Biochemist: The target is a DUF1599 domain-containing protein from Brachyspira: MNTMNKEEQIKEWFNSLYEDFYIADITDIECLKSNIRSFKTNLKKQYKDFMAHNLKDLFMRSIGFLITKYKKDEYLILKQLETLLIKKNKDYNNSFDRTVDEYGYVVIAIRLEDKINRLNNLIKNNNEVKDESIEDTLLDIAGYSVLSLIYLENKELSND

The starting binder is: MSENDIDVKIEVEKQSDGSYHIKVYINKESDPRYFVGAKDKKELLETLEEVLSWVIETIKELL

Predicted starting complex, target first:
Amino acid sequence: MNTMNKEEQIKEWFNSLYEDFYIADITDIECLKSNIRSFKTNLKKQYKDFMAHNLKDLFMRSIGFLITKYKKDEYLILKQLETLLIKKNKDYNNSFDRTVDEYGYVVIAIRLEDKINRLNNLIKNNNEVKDESIEDTLLDIAGYSVLSLIYLENKELSND
Amino acid sequence: MSENDIDVKIEVEKQSDGSYHIKVYINKESDPRYFVGAKDKKELLETLEEVLSWVIETIKELL
């Protein structure tokens, strides 16, 4: 049973991350597309441990994409994401968790795949405005991955 | 497109609880690009069909 509020859960997730953070060898759009496909395969069976692995890998590759391709500082980008998630959770009153509660884990796949598809389109349609949009989309993918991981930890609906 | 040969490794590892982990690595990358589970031998065979479909599509894209 978790007695922390959502803001505390987000802060704790990032505090625990710093011991486990790594940058994957390859951080490109094809890796993200492979991650979501793998996640959907596990989702069909509701294998939460495998889903969590897919989500953590998706997070690591999205942040690694920002660090390696857009030269973001590791510490600063992680703090930026943490701050963003806390602010959005406050502004939207934890709407992510409520939506997953109502419609099920498929919401996670829909949200992440929409963002990955947007990322793919932005990369194909290169222009100067797109860099900020690409970076924001990568942060959204990483953010949904974190929120989904926290959600899975809180539910513990079948095992672990 | 690179003229490099493609390297694909599929790991199937039985766990102590009888389930299976299936990981697929491309070009000797340290992290798997595909990680899925199967609860028993029957599901493993069904899951491998999905994995191999993904592998074939991935090889086509790399060639």

Structural biologist: All structures and outcomes here are a model's predictions, unverified by experiment.

Biochemist: What does changing binder Asp31 to Leu do?

Structural biologist: This loop aspartate grazes target Tyr22, Ala24, Asp25 and Arg61. Predicted binding is essentially unchanged, so the starting design remains our baseline. Leucine rests against target Tyr22, Met60 and Arg61, but binder Glu29 leaves target Ile26, perhaps offsetting the gain.

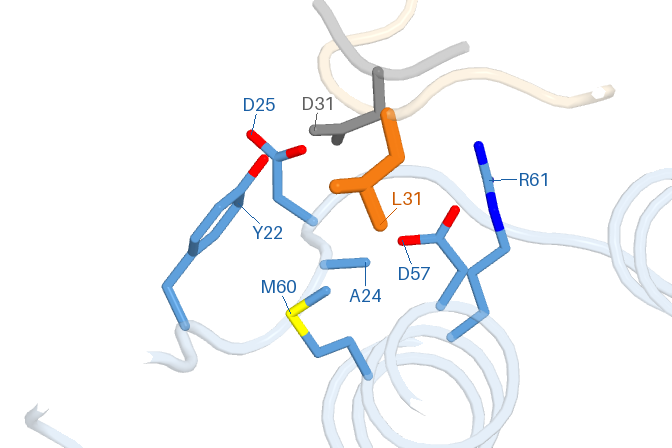
Asp31 to Leu is shown near target Tyr22, Met60 and Arg61, with the old side chain gray, the new orange and target residues blue. Each close-up shows one of several predicted models, with close polar atoms joined by dashes; only those that persist from model to model count as bonds in the text.

Biochemist: And Tyr34 to Arg?

Structural biologist: On the binder's third strand, Tyr34 touches target Arg37 and Ser38 and hydrogen-bonds to Thr41. The mutant outperforms in silico and becomes the baseline. Arginine hydrogen-bonds to both Ser38 and Thr41, while binder Glu50 gains a salt bridge to target Arg37, possibly outweighing repulsion between the arginines.

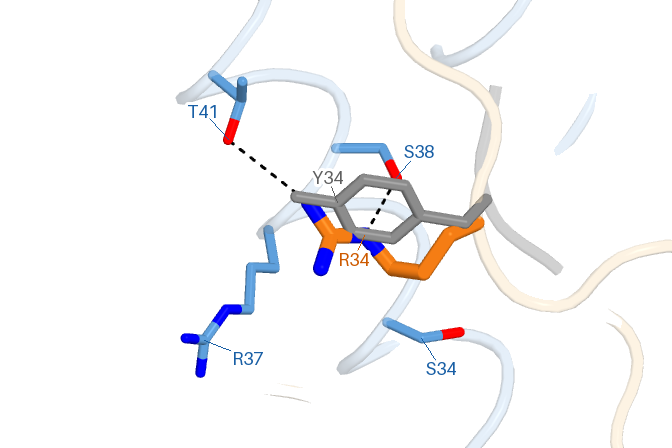
Tyr34 to Arg appears beside target Arg37, Ser38 and Thr41.

Biochemist: What about Phe35 to Ala?

Structural biologist: The ring lies against target Phe50 and His53, while the backbone hydrogen-bonds to Ser38, Asn42 and Asn54. Alanine is predicted to impair binding. No reliable pose emerges, suggesting that the ring helps seat this strand.

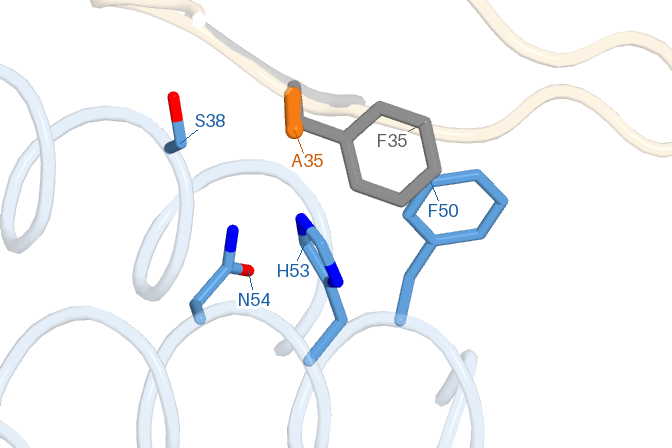
Phe35 to Ala is drawn with target Phe50 and His53.

Biochemist: Suppose Val36 to Gln, Glu50 to Ile and Glu61 to Asp come together?

Structural biologist: Val36 contacts target Ser38, Thr41 and Asn42. On the binder's helix, Glu50 bonds with target Arg37 and Thr41, and Glu61 sits near target Glu30. The calculation strongly disfavors this mutant. Its placement is uncertain, and no single change can be blamed.

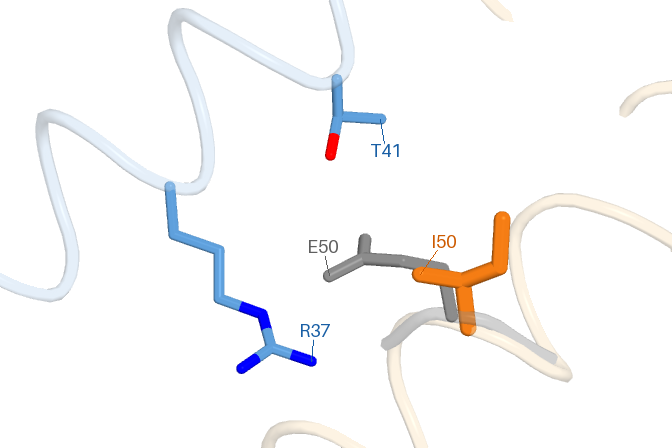
Glu50 to Ile is overlaid on the earlier pose, near target Arg37 and Thr41.

Biochemist: How does Phe35 to Tyr fare?

Structural biologist: This again replaces the ring touching target Phe50 and His53. It is expected to enhance affinity and is kept. Tyrosine makes the same contacts, so they leave the gain unexplained.

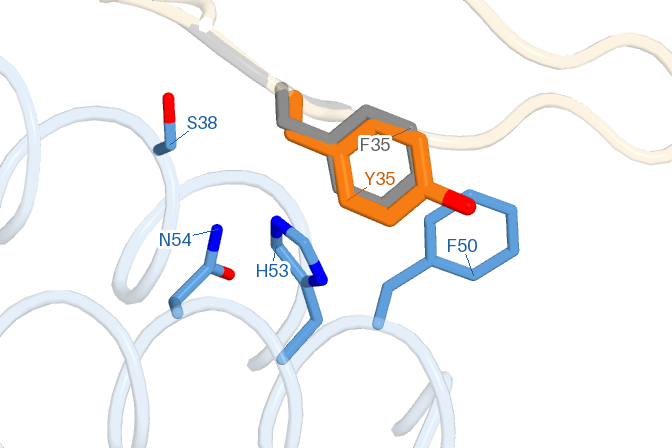
Phe35 to Tyr appears with target Phe50 and His53.

Biochemist: And Arg34 to Tyr, Tyr35 to Ile and Glu50 to Arg?

Structural biologist: Arg34 hydrogen-bonds to target Ser38, Tyr35 meets target Phe50 and His53, and Glu50 pairs with target Arg37. The mutant is far inferior by the score. It has no dependable pose; losing the ring at 35 or reversing the charge at 50 could contribute.

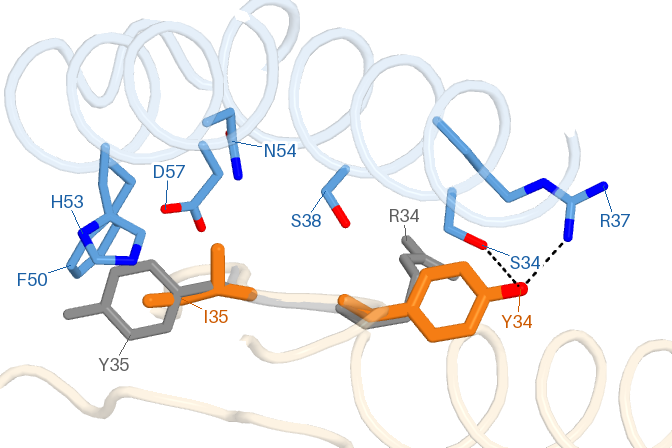
Tyr35 to Ile and Arg34 to Tyr are shown with target Arg37, Phe50 and His53.

Biochemist: What of His21 to Ser, Asp31 to Leu and Glu61 to Lys?

Structural biologist: His21, on the second strand, touches target Phe50, Asp31 skims the patch around target Tyr22, and Glu61 has no steady partner. The combination is predicted to improve binding, and all three carry forward. Ser21 still touches Phe50, Leu31 nestles against target Tyr22, Ala24, Met60 and Arg61, and Lys61 forms a salt bridge with target Glu30. Binder Glu29 also pairs with target Arg61, and Tyr35 hydrogen-bonds to target His53. Leucine alone was neutral, so the other changes probably matter.

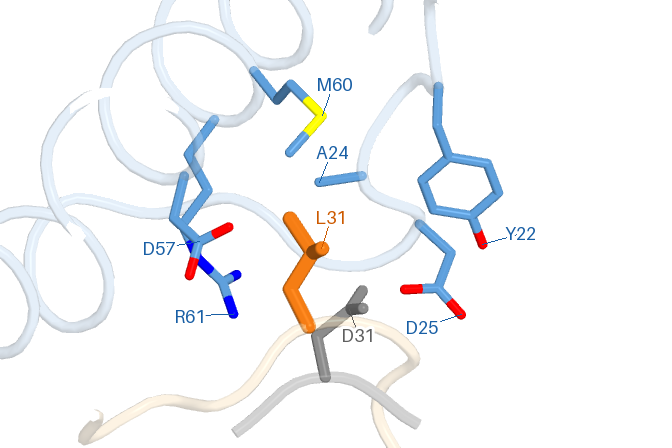
Asp31 to Leu sits among target Tyr22, Ala24, Met60 and Arg61.

Biochemist: And Leu31 to Asn, Gly37 to Tyr and Glu43 to Tyr?

Structural biologist: Leu31 covers that patch, Gly37's backbone bonds to target Asn42, and helical Glu43 engages target Lys45 and Tyr47. This mutant underperforms badly in silico. It cannot be placed reliably, leaving lost packing, crowding and a lost salt bridge all plausible.

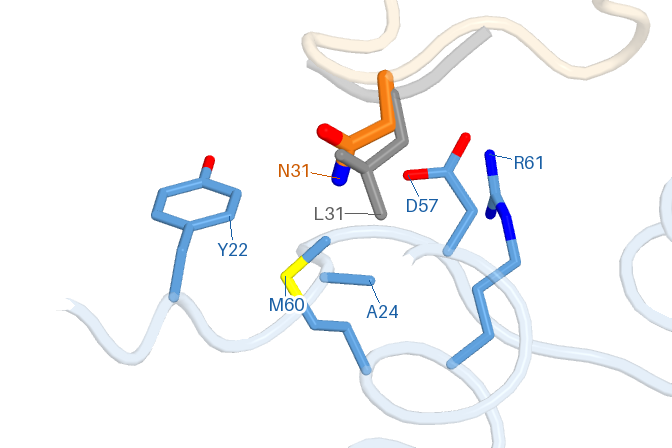
Leu31 to Asn is overlaid on the earlier pose, near target Tyr22 and Met60.

Biochemist: What about Gly37 to Phe alone?

Structural biologist: This third-strand glycine hydrogen-bonds to target Asn42. The change is expected to reduce affinity sharply. Phenylalanine keeps that bond and reaches target Tyr47 and Phe50, but hydrogen bonds from binder Tyr35 and Thr47 to target His53 and Lys45 vanish. Its bulk probably displaces neighboring contacts.

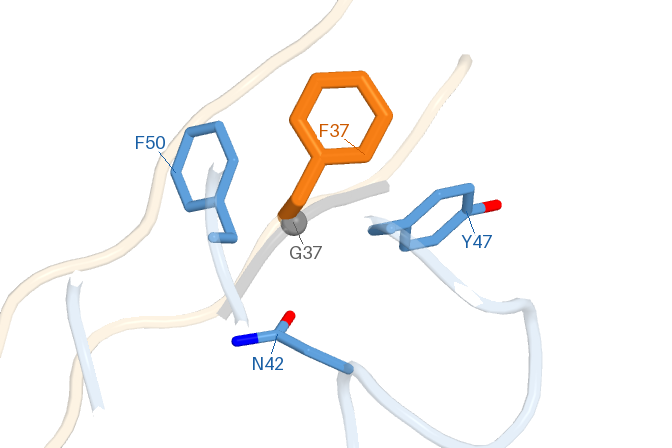
Gly37 to Phe is drawn with target Asn42, Tyr47 and Phe50.

Biochemist: And Glu29 to Arg, Glu43 to Arg and Glu57 to Leu?

Structural biologist: These glutamates pair with target Arg61, Lys45 and Arg37, respectively. The calculation heavily disfavors the mutant. No trustworthy pose results, plausibly because those positive target residues lose their acidic partners.

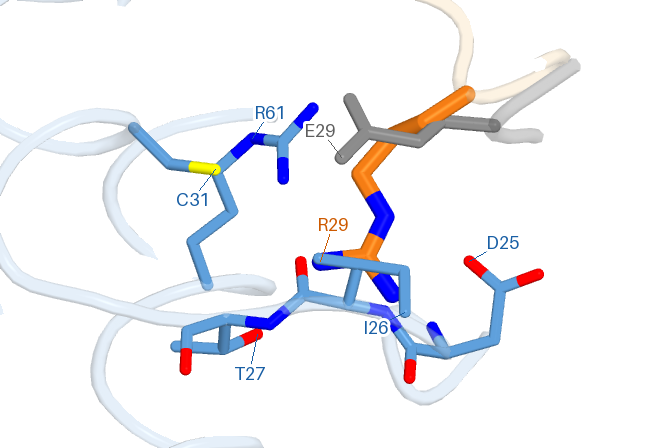
Glu29 to Arg is overlaid on the earlier pose, near target Ile26 and Arg61.

Biochemist: What does Glu29 to Phe do?

Structural biologist: This loop glutamate touches target Ile26 as well as Arg61. Phenylalanine is predicted to impair binding greatly. It retains the Ile26 contact but loses the salt bridge, suggesting that charge matters here.

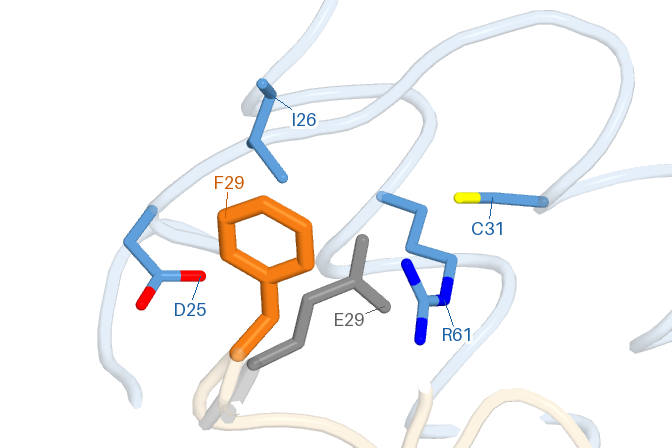
Glu29 to Phe appears beside target Ile26 and Arg61.

Biochemist: And Gln15 to Met, Glu29 to Lys and Glu57 to Asp?

Structural biologist: Gln15, on the first strand, brushes target Phe50; the glutamates pair with target Arg61 and Arg37. The mutant is inferior by the score. Lys29 touches only target Ile26, while Met15 and Asp57 lack steady partners. The lost salt bridges may be responsible, with aspartate perhaps too short to reach.

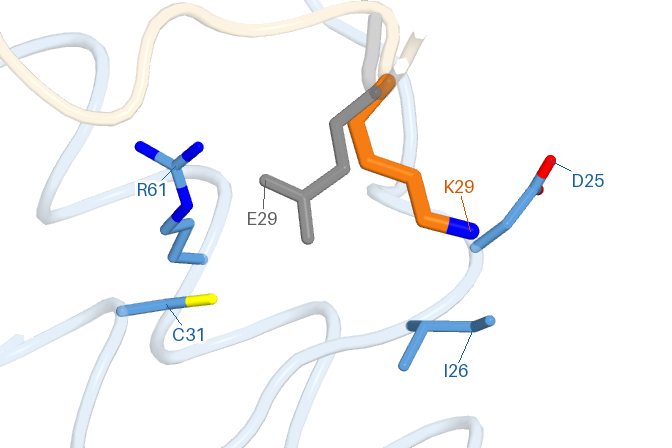
Glu29 to Lys is shown with target Ile26 and Arg61.

Biochemist: How about Val12 to Ile?

Structural biologist: This first-strand valine makes no lasting target contact. The mutant is superior by the score and becomes the baseline. Isoleucine makes none either, so better packing within the binder is only a guess.

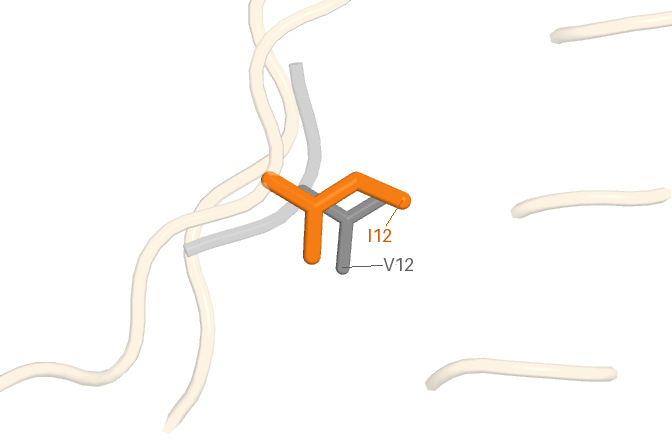
Val12 to Ile is shown with no target residue close enough to draw.

Biochemist: And Gly37 to Phe on this baseline?

Structural biologist: Glycine still bonds to target Asn42. The change again underperforms severely in silico. This time no reliable pose emerges, consistent with there being little room.

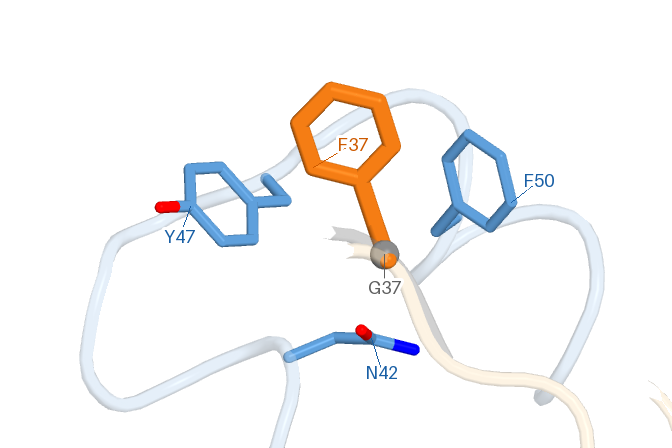
Gly37 to Phe appears near target Asn42, Tyr47 and Phe50.

Biochemist: What about Ile59 to Val?

Structural biologist: This helix residue has no steady target partner. Expected affinity is about the same, and the baseline stands. Valine also stays out of the interface, which may explain the tolerance.

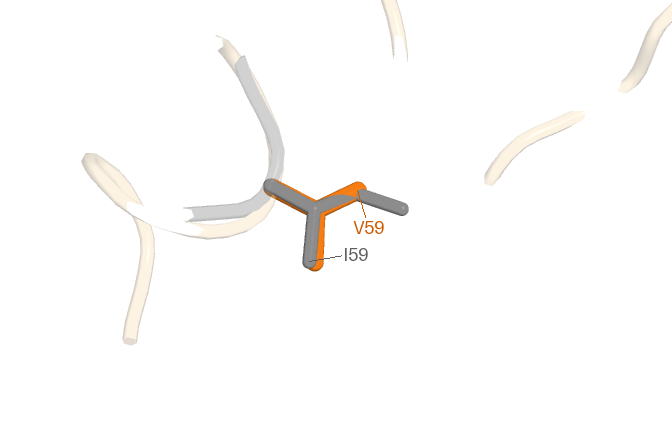
Ile59 to Val is drawn with no target residue nearby.

Biochemist: And Ser21 to Ala?

Structural biologist: Serine touches target Phe50. The calculation disfavors alanine. That contact survives, but binder Tyr35 loses its hydrogen bond to target His53, so the serine hydroxyl may help position the tyrosine.

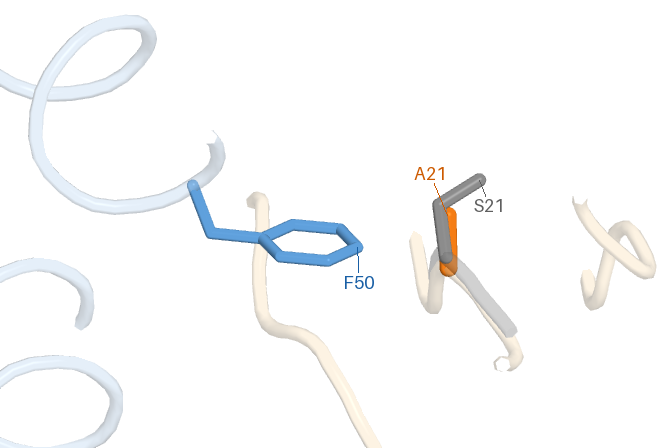
Ser21 to Ala sits beside target Phe50.

Biochemist: What does Glu29 to Val do?

Structural biologist: The glutamate pairs with target Arg61. Valine is expected to reduce affinity substantially. It holds no steady contact, again pointing to a need for negative charge.

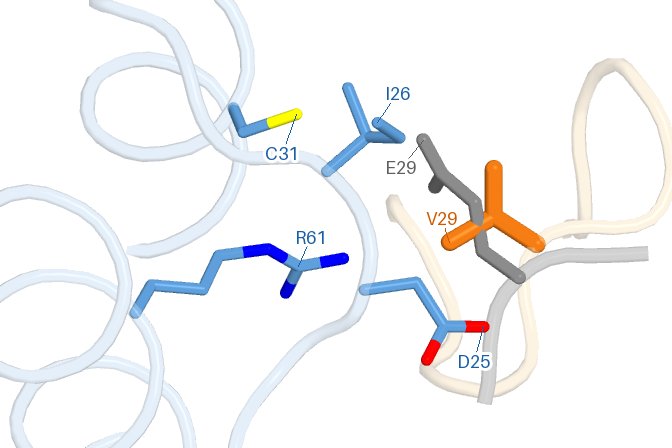
Glu29 to Val appears with target Ile26 and Arg61.

Biochemist: And Arg34 to Thr, Ile56 to Val and Ile59 to Val?

Structural biologist: Arg34 bonds to target Ser38 and lies against the like-charged Arg37; neither helical isoleucine steadily contacts the target. The calculation favors this mutant, and it is kept. Thr34 only grazes Ser38, and binder Glu50 loses its salt bridge, but the backbones of binder Pro32 and Arg33 gain hydrogen bonds to target Asn35. Reduced repulsion may help, though the credit cannot be assigned to one change.

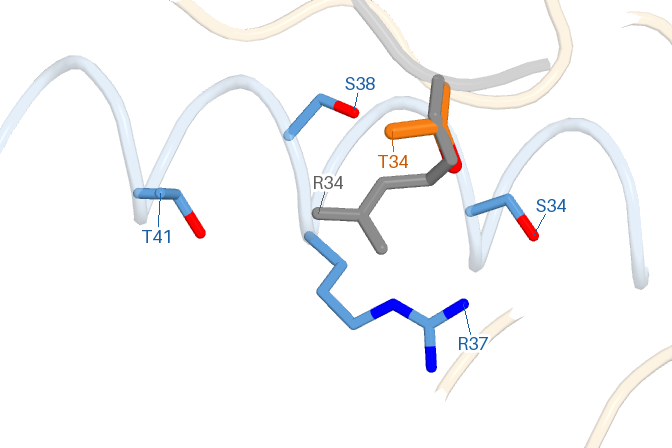
Arg34 to Thr is shown near target Arg37 and Ser38.

Biochemist: Which design comes out best?

Structural biologist: That last mutant, which far outperforms the start in silico: MSENDIDVKIEIEKQSDGSYSIKVYINKESLPRTYVGAKDKKELLETLEEVLSWVVETVKKLL

It carries Val12 to Ile, His21 to Ser, Asp31 to Leu, Tyr34 to Thr, Phe35 to Tyr, Ile56 to Val, Ile59 to Val and Glu61 to Lys.

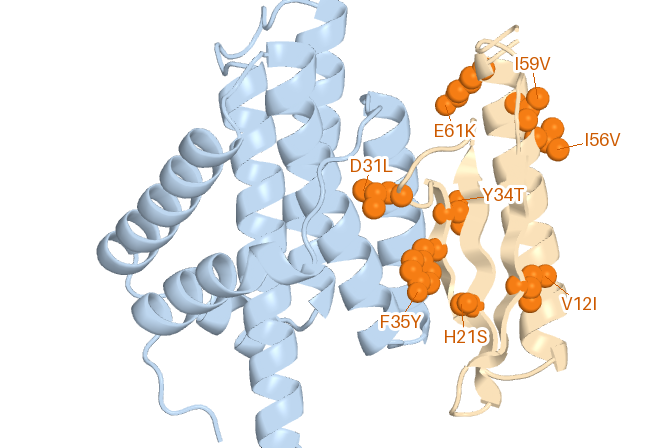
The final complex shows the target in pale blue, the binder in pale orange and the changed side chains as orange spheres.

Biochemist: What does this target want from a binder?

Structural biologist: The predictions favor a strand whose backbone hydrogen-bonds to target Asn35, Ser38, Asn42 and Asn54. It carries an aromatic at 35, preferably tyrosine, against target Phe50 and His53, followed by Val36 and a compact Gly37. Serine is preferred to alanine at binder position 21.

Around that strand they favor complementary charges, most clearly Glu29 facing target Arg61. Glu43, Glu57 and Lys61 face target Lys45, Arg37 and Glu30, though their support comes only from combined changes. Leu31 covers the patch at target Tyr22 and Met60, without helping on its own. The predictions argue against removing the acid at 29, stripping the ring from 35 or adding bulk at 37.